Biochemist: The target is a Roadblock/LAMTOR2 domain-containing protein from Simonsiella muelleri.

Its sequence: MSRFPKAIDILSQIQELEGAIIFNFSTKEILGKITREIDLTAVVDILSTTVKHHQNLICELELLDMIEQTLITSNSYYHITYIVPQFDNVAVHAVVSRYTMLPYTIKMLEDAVYSMR

The starting antibody Fv, with each chain numbered sequentially: VH: QVQLVQSGAEVKKPGASVKVSCRASGYDLEYYQHSWVRQAPGQGLEWMGWIISAVDMTDYSQKLQGRVTMTTDTSTNTVYMELRTLQSDDTAVYYCARLTPQSKDVDYDLNKDVWGQGTTVTVSS VL: DVVMTQSPLSLPVTLGQPASISCRSSQSLRINERKSRLNWFQQGPGQSPRRLIYKASRRLSGVPDRFSGSGSGTDFTLKISRVEAEDVGVYYCMQDLHRPYTFGGGTKVEIK

Predicted starting complex, target first:
Amino acid sequence: MSRFPKAIDILSQIQELEGAIIFNFSTKEILGKITREIDLTAVVDILSTTVKHHQNLICELELLDMIEQTLITSNSYYHITYIVPQFDNVAVHAVVSRYTMLPYTIKMLEDAVYSMR
Amino acid sequence: QVQLVQSGAEVKKPGASVKVSCRASGYDLEYYQHSWVRQAPGQGLEWMGWIISAVDMTDYSQKLQGRVTMTTDTSTNTVYMELRTLQSDDTAVYYCARLTPQSKDVDYDLNKDVWGQGTTVTVSS
Amino acid sequence: DVVMTQSPLSLPVTLGQPASISCRSSQSLRINERKSRLNWFQQGPGQSPRRLIYKASRRLSGVPDRFSGSGSGTDFTLKISRVEAEDVGVYYCMQDLHRPYTFGGGTKVEIK
Repeated sequence: MSRFPKAIDILSQIQELEGAIIFNFSTKEILGKITREIDLTAVVDILSTTVKHHQNLICELELLDMIEQTLITSNSYYHITYIVPQFDNVAVHAVVSRYTMLPYTIKMLEDAVYSMR
Repeated sequence: QVQLVQSGAEVKKPGASVKVSCRASGYDLEYYQHSWVRQAPGQGLEWMGWIISAVDMTDYSQKLQGRVTMTTDTSTNTVYMELRTLQSDDTAVYYCARLTPQSKDVDYDLNKDVWGQGTTVTVSS
Repeated sequence: DVVMTQSPLSLPVTLGQPASISCRSSQSLRINERKSRLNWFQQGPGQSPRRLIYKASRRLSGVPDRFSGSGSGTDFTLKISRVEAEDVGVYYCMQDLHRPYTFGGGTKVEIK
């Protein structure tokens, strides 16, 4: 059972979702996941490193700012990472088909992140 | 368990409107996509539209655009379908359904499809 | 709207024999090289519809393994390896890639 069952419930309703993972990017602990066509377990190390590099970029630029989300658009997918602000070092990563309505996907991801407690 | 329970049969005259209710139990409907499908006597399934309450989104079949409205009431966990300007060829059984995206790692009740029992709407002069 | 065309419209079969139903889409349903968003539904007499297959070839939980789906892109097939009496009913394909979603016209399977 996931540590965040409400978040998993919300994420699982995204029609075009292909995979999602809730993880601690410091320890690399997996806190929840959804697997459809893509299993993100094997890439949690890479995802964690990526989040740390983005945080380091903000720090090096001295912007006095925080990462909320990142979006990588590929030919077939959106790759979206949300930082979960109510927990130290927790993020959600989702891979969704480019056929999704992106505002719909973003709203669902935000609500899932907000539901974590 | 999870289920969808629809309102009872209705008889309407041409030109009237009908509003069919579909009450969800065993889950909160807010983030699920709920679809409406109808079937005229002796005919095939016709997809009418869907609604996702959490993102305030609907999508309707082109044939019904302008005559159909789908809404939700989260306080009663109920989905509604209203069809206006009824004609005799709107006589059908109307189904609501939760057609759930299939995932590994998710409980069966969150994964399974759920269908209402159907609501017969008869339009006759 | 995407038009879904099924054949045959009526399929009388003998118990224990195979059955095959075709579905063609007016637009590609492919999400990638391997997967298409095509569903198959079954409706028994007097019953609500029931989904059997999603993503062209994947069975939902509780669906007997005598049902199988195949195809990609625009051409799809549902097969029943050995028809049983409980398989009588109407079978519909449905696409859920392009909005709005659309059903095929149905294929009635009956015992001859």

Structural biologist: All structures and outcomes here are computed predictions rather than measurements, and real binding may differ.

Biochemist: What does light L97V, in CDR-L3, do in the first round?

Structural biologist: It scores about level with the starting design, which remains the current lead. Leucine and valine both rest against target Tyr99, so the shorter side chain seems sufficient for that contact.

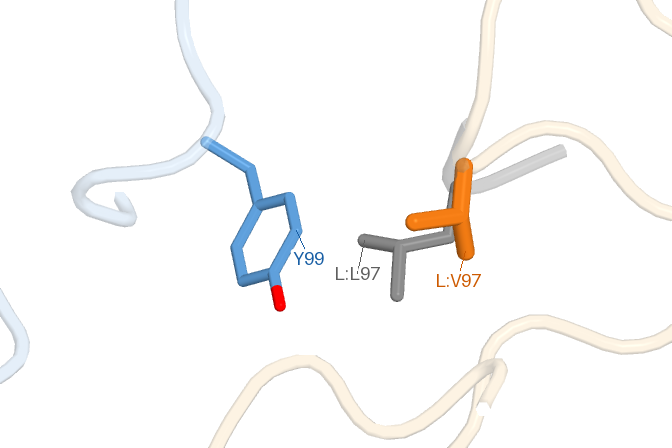
Light L97V beside target Tyr99, with the old side chain in gray, the new one in orange and the target in blue. These views use one predicted model apiece and draw its polar contacts as dashes; the text goes by what most predictions agree on, which may be fewer bonds.

Biochemist: What about heavy Y31F, in CDR-H1?

Structural biologist: The predicted effect is strongly negative. Heavy Tyr31 lies against target Ile10, Met108 and Asp111 and hydrogen-bonds to that aspartate. Phenylalanine lacks only the hydroxyl, which suggests the bond matters, but the variant can't be placed reliably enough to describe its contacts.

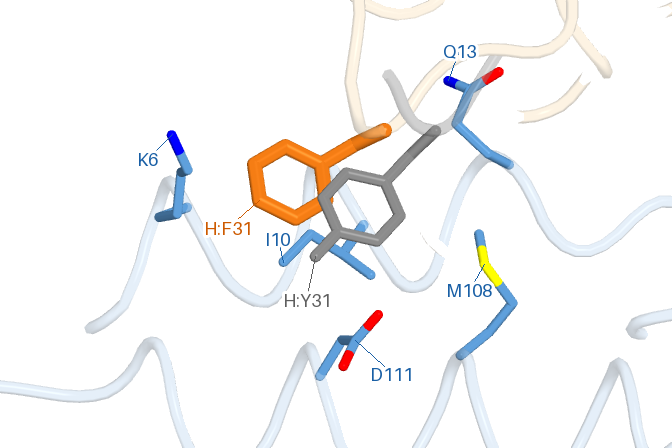
Heavy Y31F with target Lys6, Ile10, Gln13, Met108 and Asp111.

Biochemist: And light Y101Q, in CDR-L3?

Structural biologist: Predicted binding hardly changes, so tyrosine stays. Neither residue holds a consistent contact with the target. Elsewhere, light Arg37 gains a salt bridge to target Glu16 while heavy Gln33 loses its contact with target Gln15.

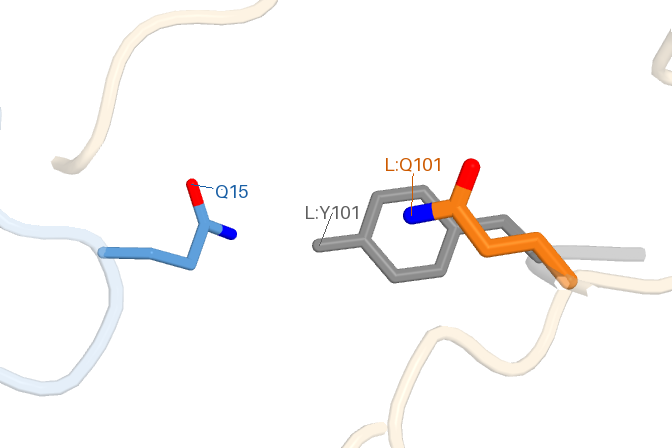
Light Y101Q shown with target Gln15.

Biochemist: How does heavy I52V, in CDR-H2, fare?

Structural biologist: It is expected to be a much stronger binder and becomes the current lead. Both side chains touch Tyr104 on a target helix, so that contact alone doesn't explain the gain. The smaller valine may let the surrounding loops settle differently. Heavy Trp50 now reaches target Tyr104, heavy Glu30 forms a salt bridge with target Lys6, and heavy Ser103 lies against target Arg36. Some contacts go, including heavy Val55 with target Tyr104 and the hydrogen bond from heavy Tyr32 to target Asp9.

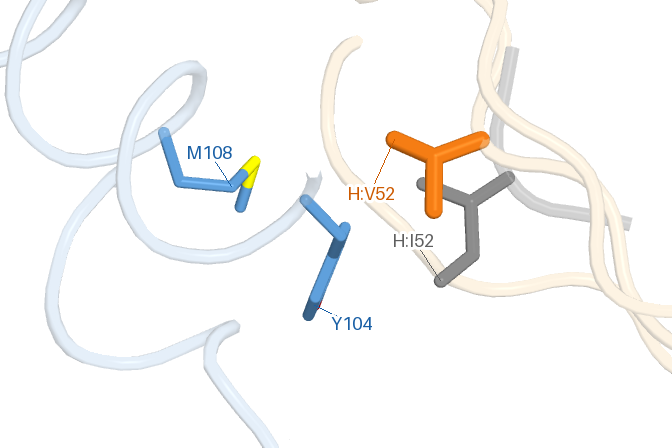
Heavy I52V with target Tyr104 and Met108.

Biochemist: With that valine carried forward, what does heavy D59R do?

Structural biologist: It scores far below the current lead. Heavy Asp59 sits against target Met101, which arginine only grazes. The salt bridge to target Lys6 also disappears, as does a contact between heavy Tyr31 and target Gln13. The longer, oppositely charged side chain may shift the wider fit.

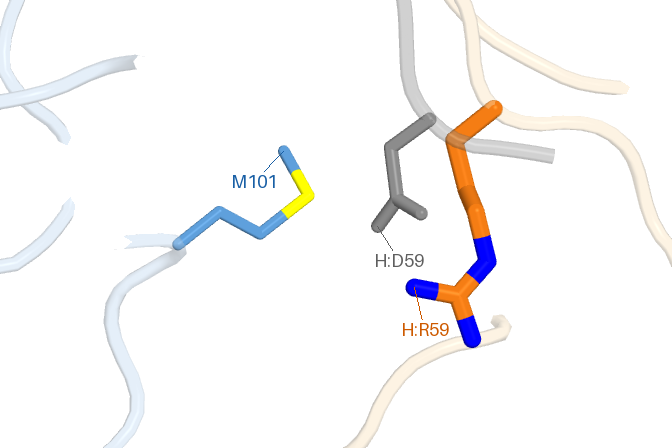
Heavy D59R beside target Met101.

Biochemist: What happens with light R99F, in CDR-L3?

Structural biologist: That substitution is predicted to diminish binding sharply. Light Arg99 leans on target Met101, whereas phenylalanine finds no lasting partner. A ring might seem well suited to methionine, but arginine's flexible chain probably reaches it more easily. The contacts of heavy Glu30 with target Lys6, heavy Tyr31 with target Gln13 and heavy Trp50 with target Tyr104 are lost too.

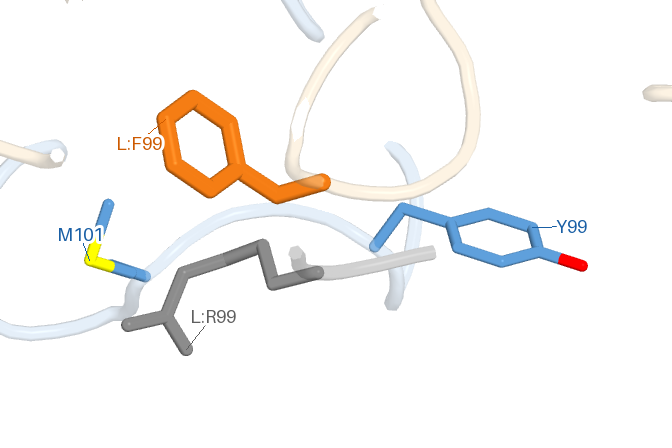
Light R99F with target Tyr99 and Met101.

Biochemist: And heavy D105N, in CDR-H3?

Structural biologist: The predicted effect is roughly neutral, and aspartate is kept. It hydrogen-bonds to the backbone of target Thr35, while asparagine merely brushes that residue. The bond apparently contributes little.

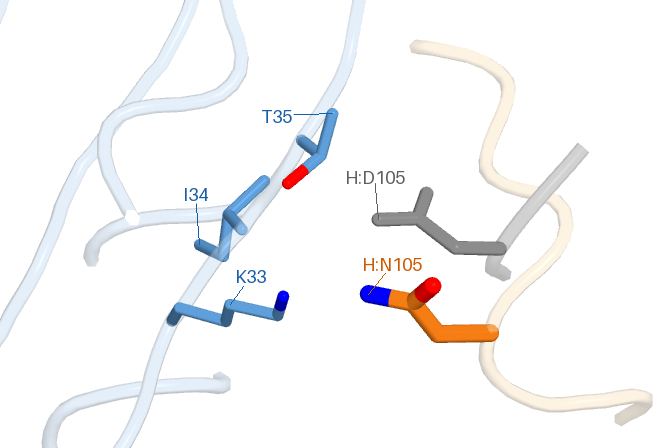
Heavy D105N with target Lys33, Ile34 and Thr35.

Biochemist: What comes of heavy Q33R, in CDR-H1?

Structural biologist: It is predicted to boost binding and joins heavy I52V in the current lead. Glutamine scarcely reaches target Gln15 and Tyr104. Arginine lies against both, hydrogen-bonds to that tyrosine and forms a salt bridge with target Glu16. Its length and positive charge appear to suit a spot where an acidic loop lies near the helix.

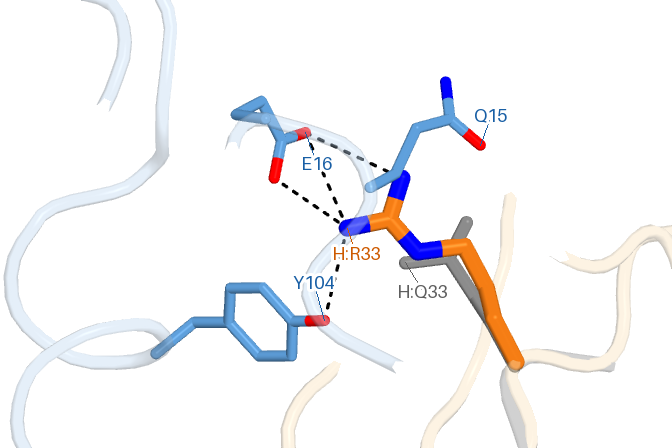
Heavy Q33R with target Gln15, Glu16 and Tyr104.

Biochemist: How about light D96N, in CDR-L3?

Structural biologist: It scores about the same as the current lead and isn't adopted. Either residue hydrogen-bonds to target Gln15, so the charge seems unnecessary. Light Tyr101 gains a bond to the same glutamine, while heavy Arg33 loses its packing there and light Lys55 loses a salt bridge to target Glu18.

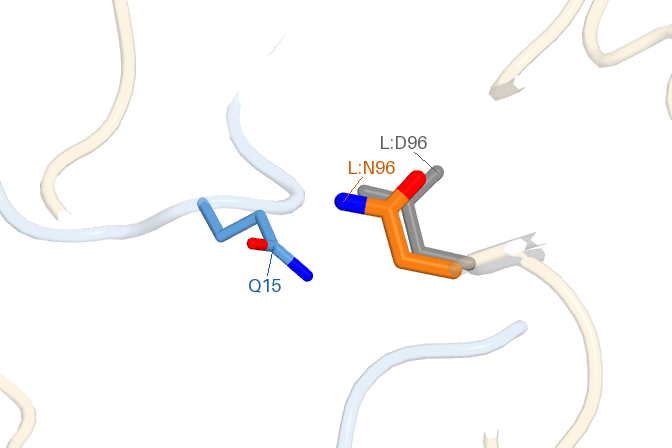
Light D96N beside target Gln15.

Biochemist: What does the round with heavy E30Y show?

Structural biologist: This variant is expected to be a much weaker binder. Heavy Glu30 pairs with the positive charge of target Lys6, and the neutral tyrosine makes no stable contact in its place. Heavy Tyr31 also parts from target Gln13, and heavy Trp50 from target Tyr104, so the salt bridge may help position the heavy loops.

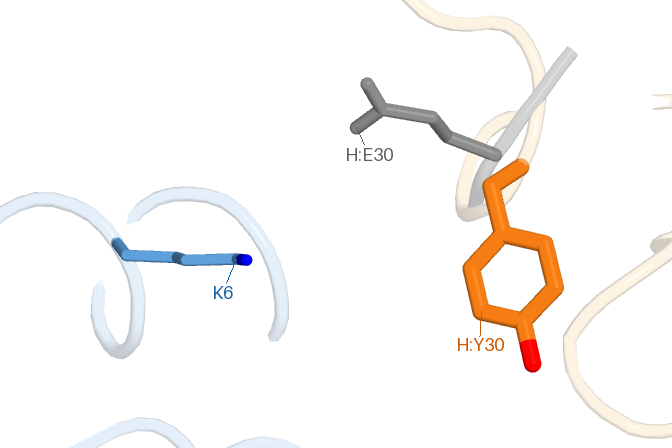
Heavy E30Y shown with target Lys6.

Biochemist: Light K55D reverses a charge in CDR-L2. What follows?

Structural biologist: Predicted binding is essentially unchanged, so lysine stays. It forms salt bridges with target Glu18 and Glu37, and aspartate gives up both. However, light Arg34 then pairs with target Glu37, and light Lys35 with target Glu18. These other positive residues plausibly cover the loss.

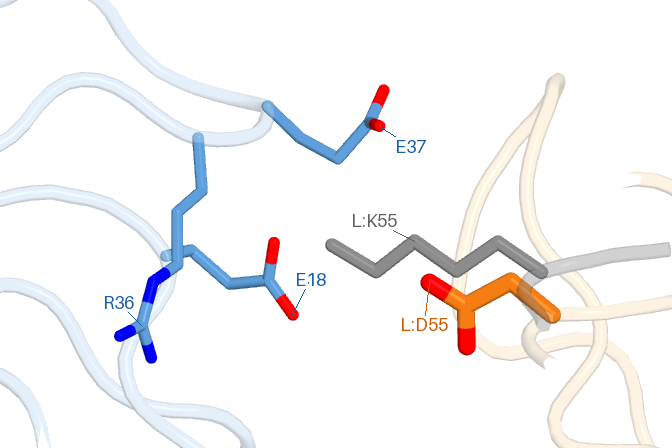
Light K55D with target Glu18, Arg36 and Glu37.

Biochemist: And light I31L, in CDR-L1?

Structural biologist: The predicted effect is positive, and the current lead takes on this substitution. Isoleucine only skims target Glu18 and Tyr77, while leucine nestles against both, plus target Ser76, Ser97 and Tyr99. The two are the same size, so branching farther from the backbone probably fits this surface better. Nearby, light Asn32 now meets target Tyr77, and light Arg34 rests on target Glu37 and hydrogen-bonds to its backbone.

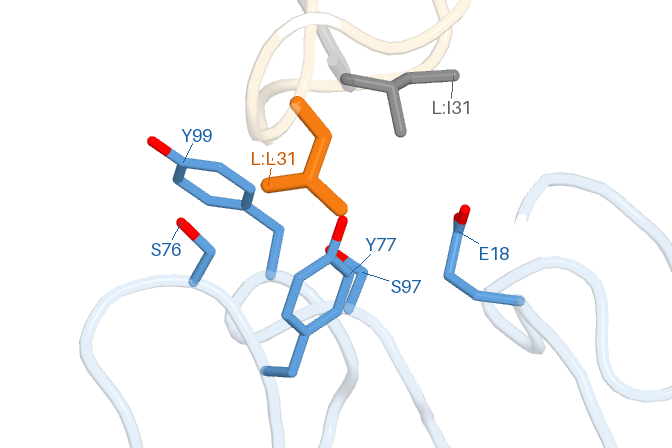
Light I31L with target Glu18, Ser76, Tyr77, Ser97 and Tyr99.

Biochemist: What about light R34S, in the same loop?

Structural biologist: It scores on a par with the current lead, which keeps arginine. Serine still touches target Glu37 but loses the hydrogen bond to its backbone. That suggests neither the bond nor this particular charge is essential.

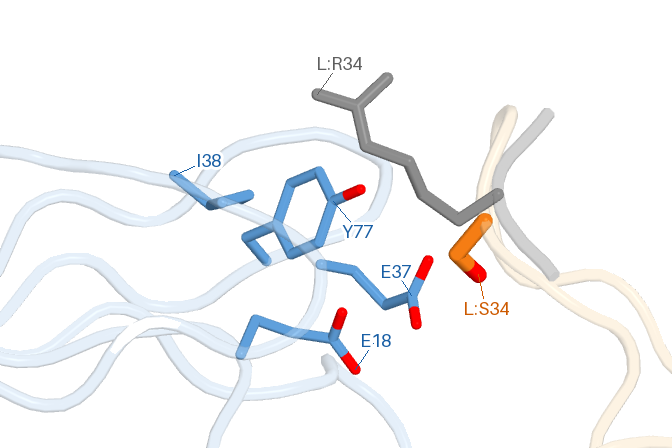
Light R34S with target Glu18, Glu37, Ile38 and Tyr77.

Biochemist: How does heavy M57W, in CDR-H2, compare?

Structural biologist: It is predicted to diminish binding greatly. Methionine lies along target Pro103, Tyr104 and Lys107. Tryptophan keeps the first two and exchanges the lysine for target Met101. Across the interface, light Leu31 loses target Ser76 and Tyr77, and heavy Tyr31 loses target Gln13. The bulky, rigid ring may fit only by displacing other parts of the antibody.

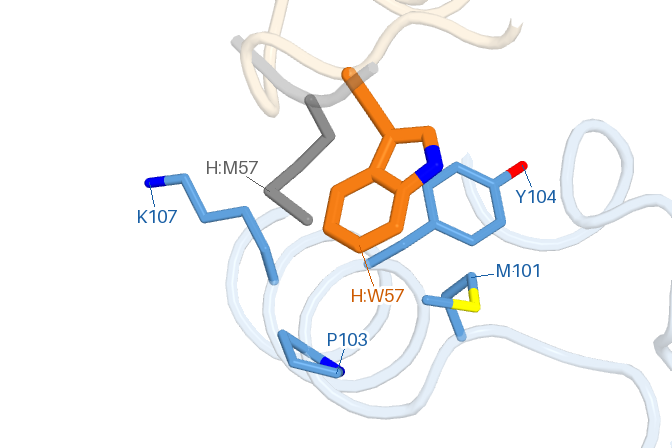
Heavy M57W with target Met101, Pro103, Tyr104 and Lys107.

Biochemist: What does heavy Y32F, in CDR-H1, do?

Structural biologist: It is expected to bind about equally well, and the current lead stands. Either ring rests against target Gln13, so this hydroxyl looks dispensable, unlike the one on neighbouring heavy Tyr31.

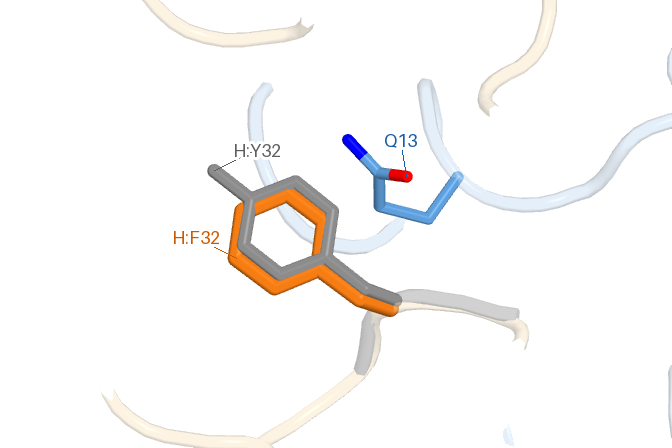
Heavy Y32F beside target Gln13.

Biochemist: And heavy R33L?

Structural biologist: It scores below the current lead. Leucine keeps the contact with target Gln15 but loses the salt bridge to target Glu16 and both the packing and the hydrogen bond with target Tyr104. Together with the earlier glutamine, this suggests the position benefits from reach and positive charge combined.

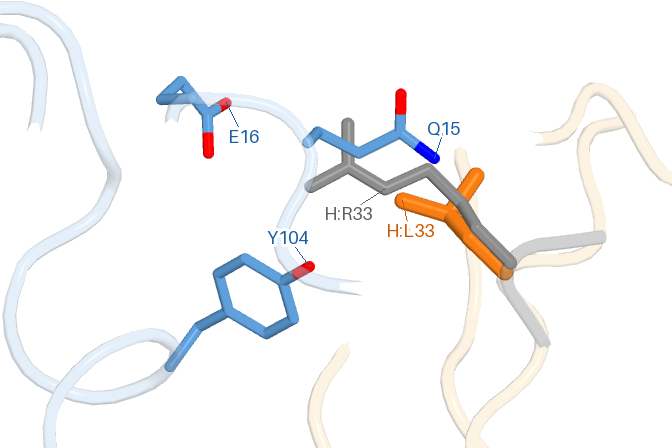
Heavy R33L with target Gln15, Glu16 and Tyr104.

Biochemist: What is the outcome for heavy L99D, in CDR-H3?

Structural biologist: The predicted effect is negative, and large. Leucine makes only a glancing contact with target Gln15, and the aspartate variant has no dependable modelled arrangement, so the contacts don't explain it. One possibility is that a charge here disturbs the loop's own packing.

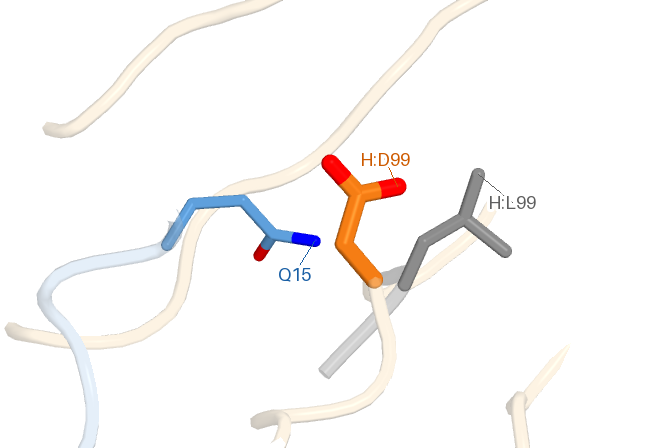
Heavy L99D shown with target Gln15.

Biochemist: Which design comes out best overall?

Structural biologist: The one carrying heavy Q33R/I52V and light I31L. It scores far above the starting design, and its interface is predicted with confidence.

Its sequence: VH: QVQLVQSGAEVKKPGASVKVSCRASGYDLEYYRHSWVRQAPGQGLEWMGWIVSAVDMTDYSQKLQGRVTMTTDTSTNTVYMELRTLQSDDTAVYYCARLTPQSKDVDYDLNKDVWGQGTTVTVSS VL: DVVMTQSPLSLPVTLGQPASISCRSSQSLRLNERKSRLNWFQQGPGQSPRRLIYKASRRLSGVPDRFSGSGSGTDFTLKISRVEAEDVGVYYCMQDLHRPYTFGGGTKVEIK

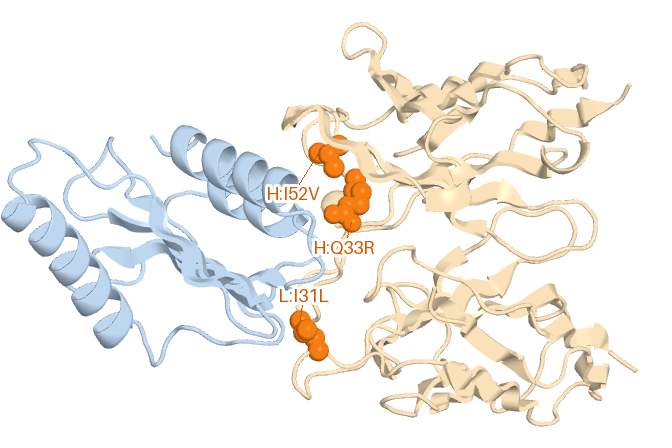
The whole final complex, with the target in pale blue, the antibody in pale orange and the side chains from heavy Q33R/I52V and light I31L as orange spheres.

Biochemist: So what does this target want from a binder?

Structural biologist: Against the target's helices, the predictions favor heavy Glu30 to pair with target Lys6, and heavy Tyr31 to cover target Ile10 and Met108 while hydrogen-bonding to target Asp111. A long, positive side chain at heavy 33 links target Glu16 and Tyr104. Around that tyrosine, they favor a compact valine at heavy 52 and a flexible methionine at heavy 57, alongside heavy Trp50. Heavy Asp59 and light Arg99 are preferred beside target Met101, and leucine at light 31 suits the surface around target Tyr77 and Tyr99.

The modelled interface tolerates single substitutions at heavy 32 and 105 and at light 34, 55, 96, 97 and 101, though none of those tried brings a clear gain. The predictions argue against removing the hydroxyl of heavy Tyr31 or the charge of heavy Arg33, and against arginine at heavy 59 or aspartate at heavy 99. They also disfavor the aromatic replacements at heavy 30, heavy 57 and light 99, each of which costs contacts well beyond its own site.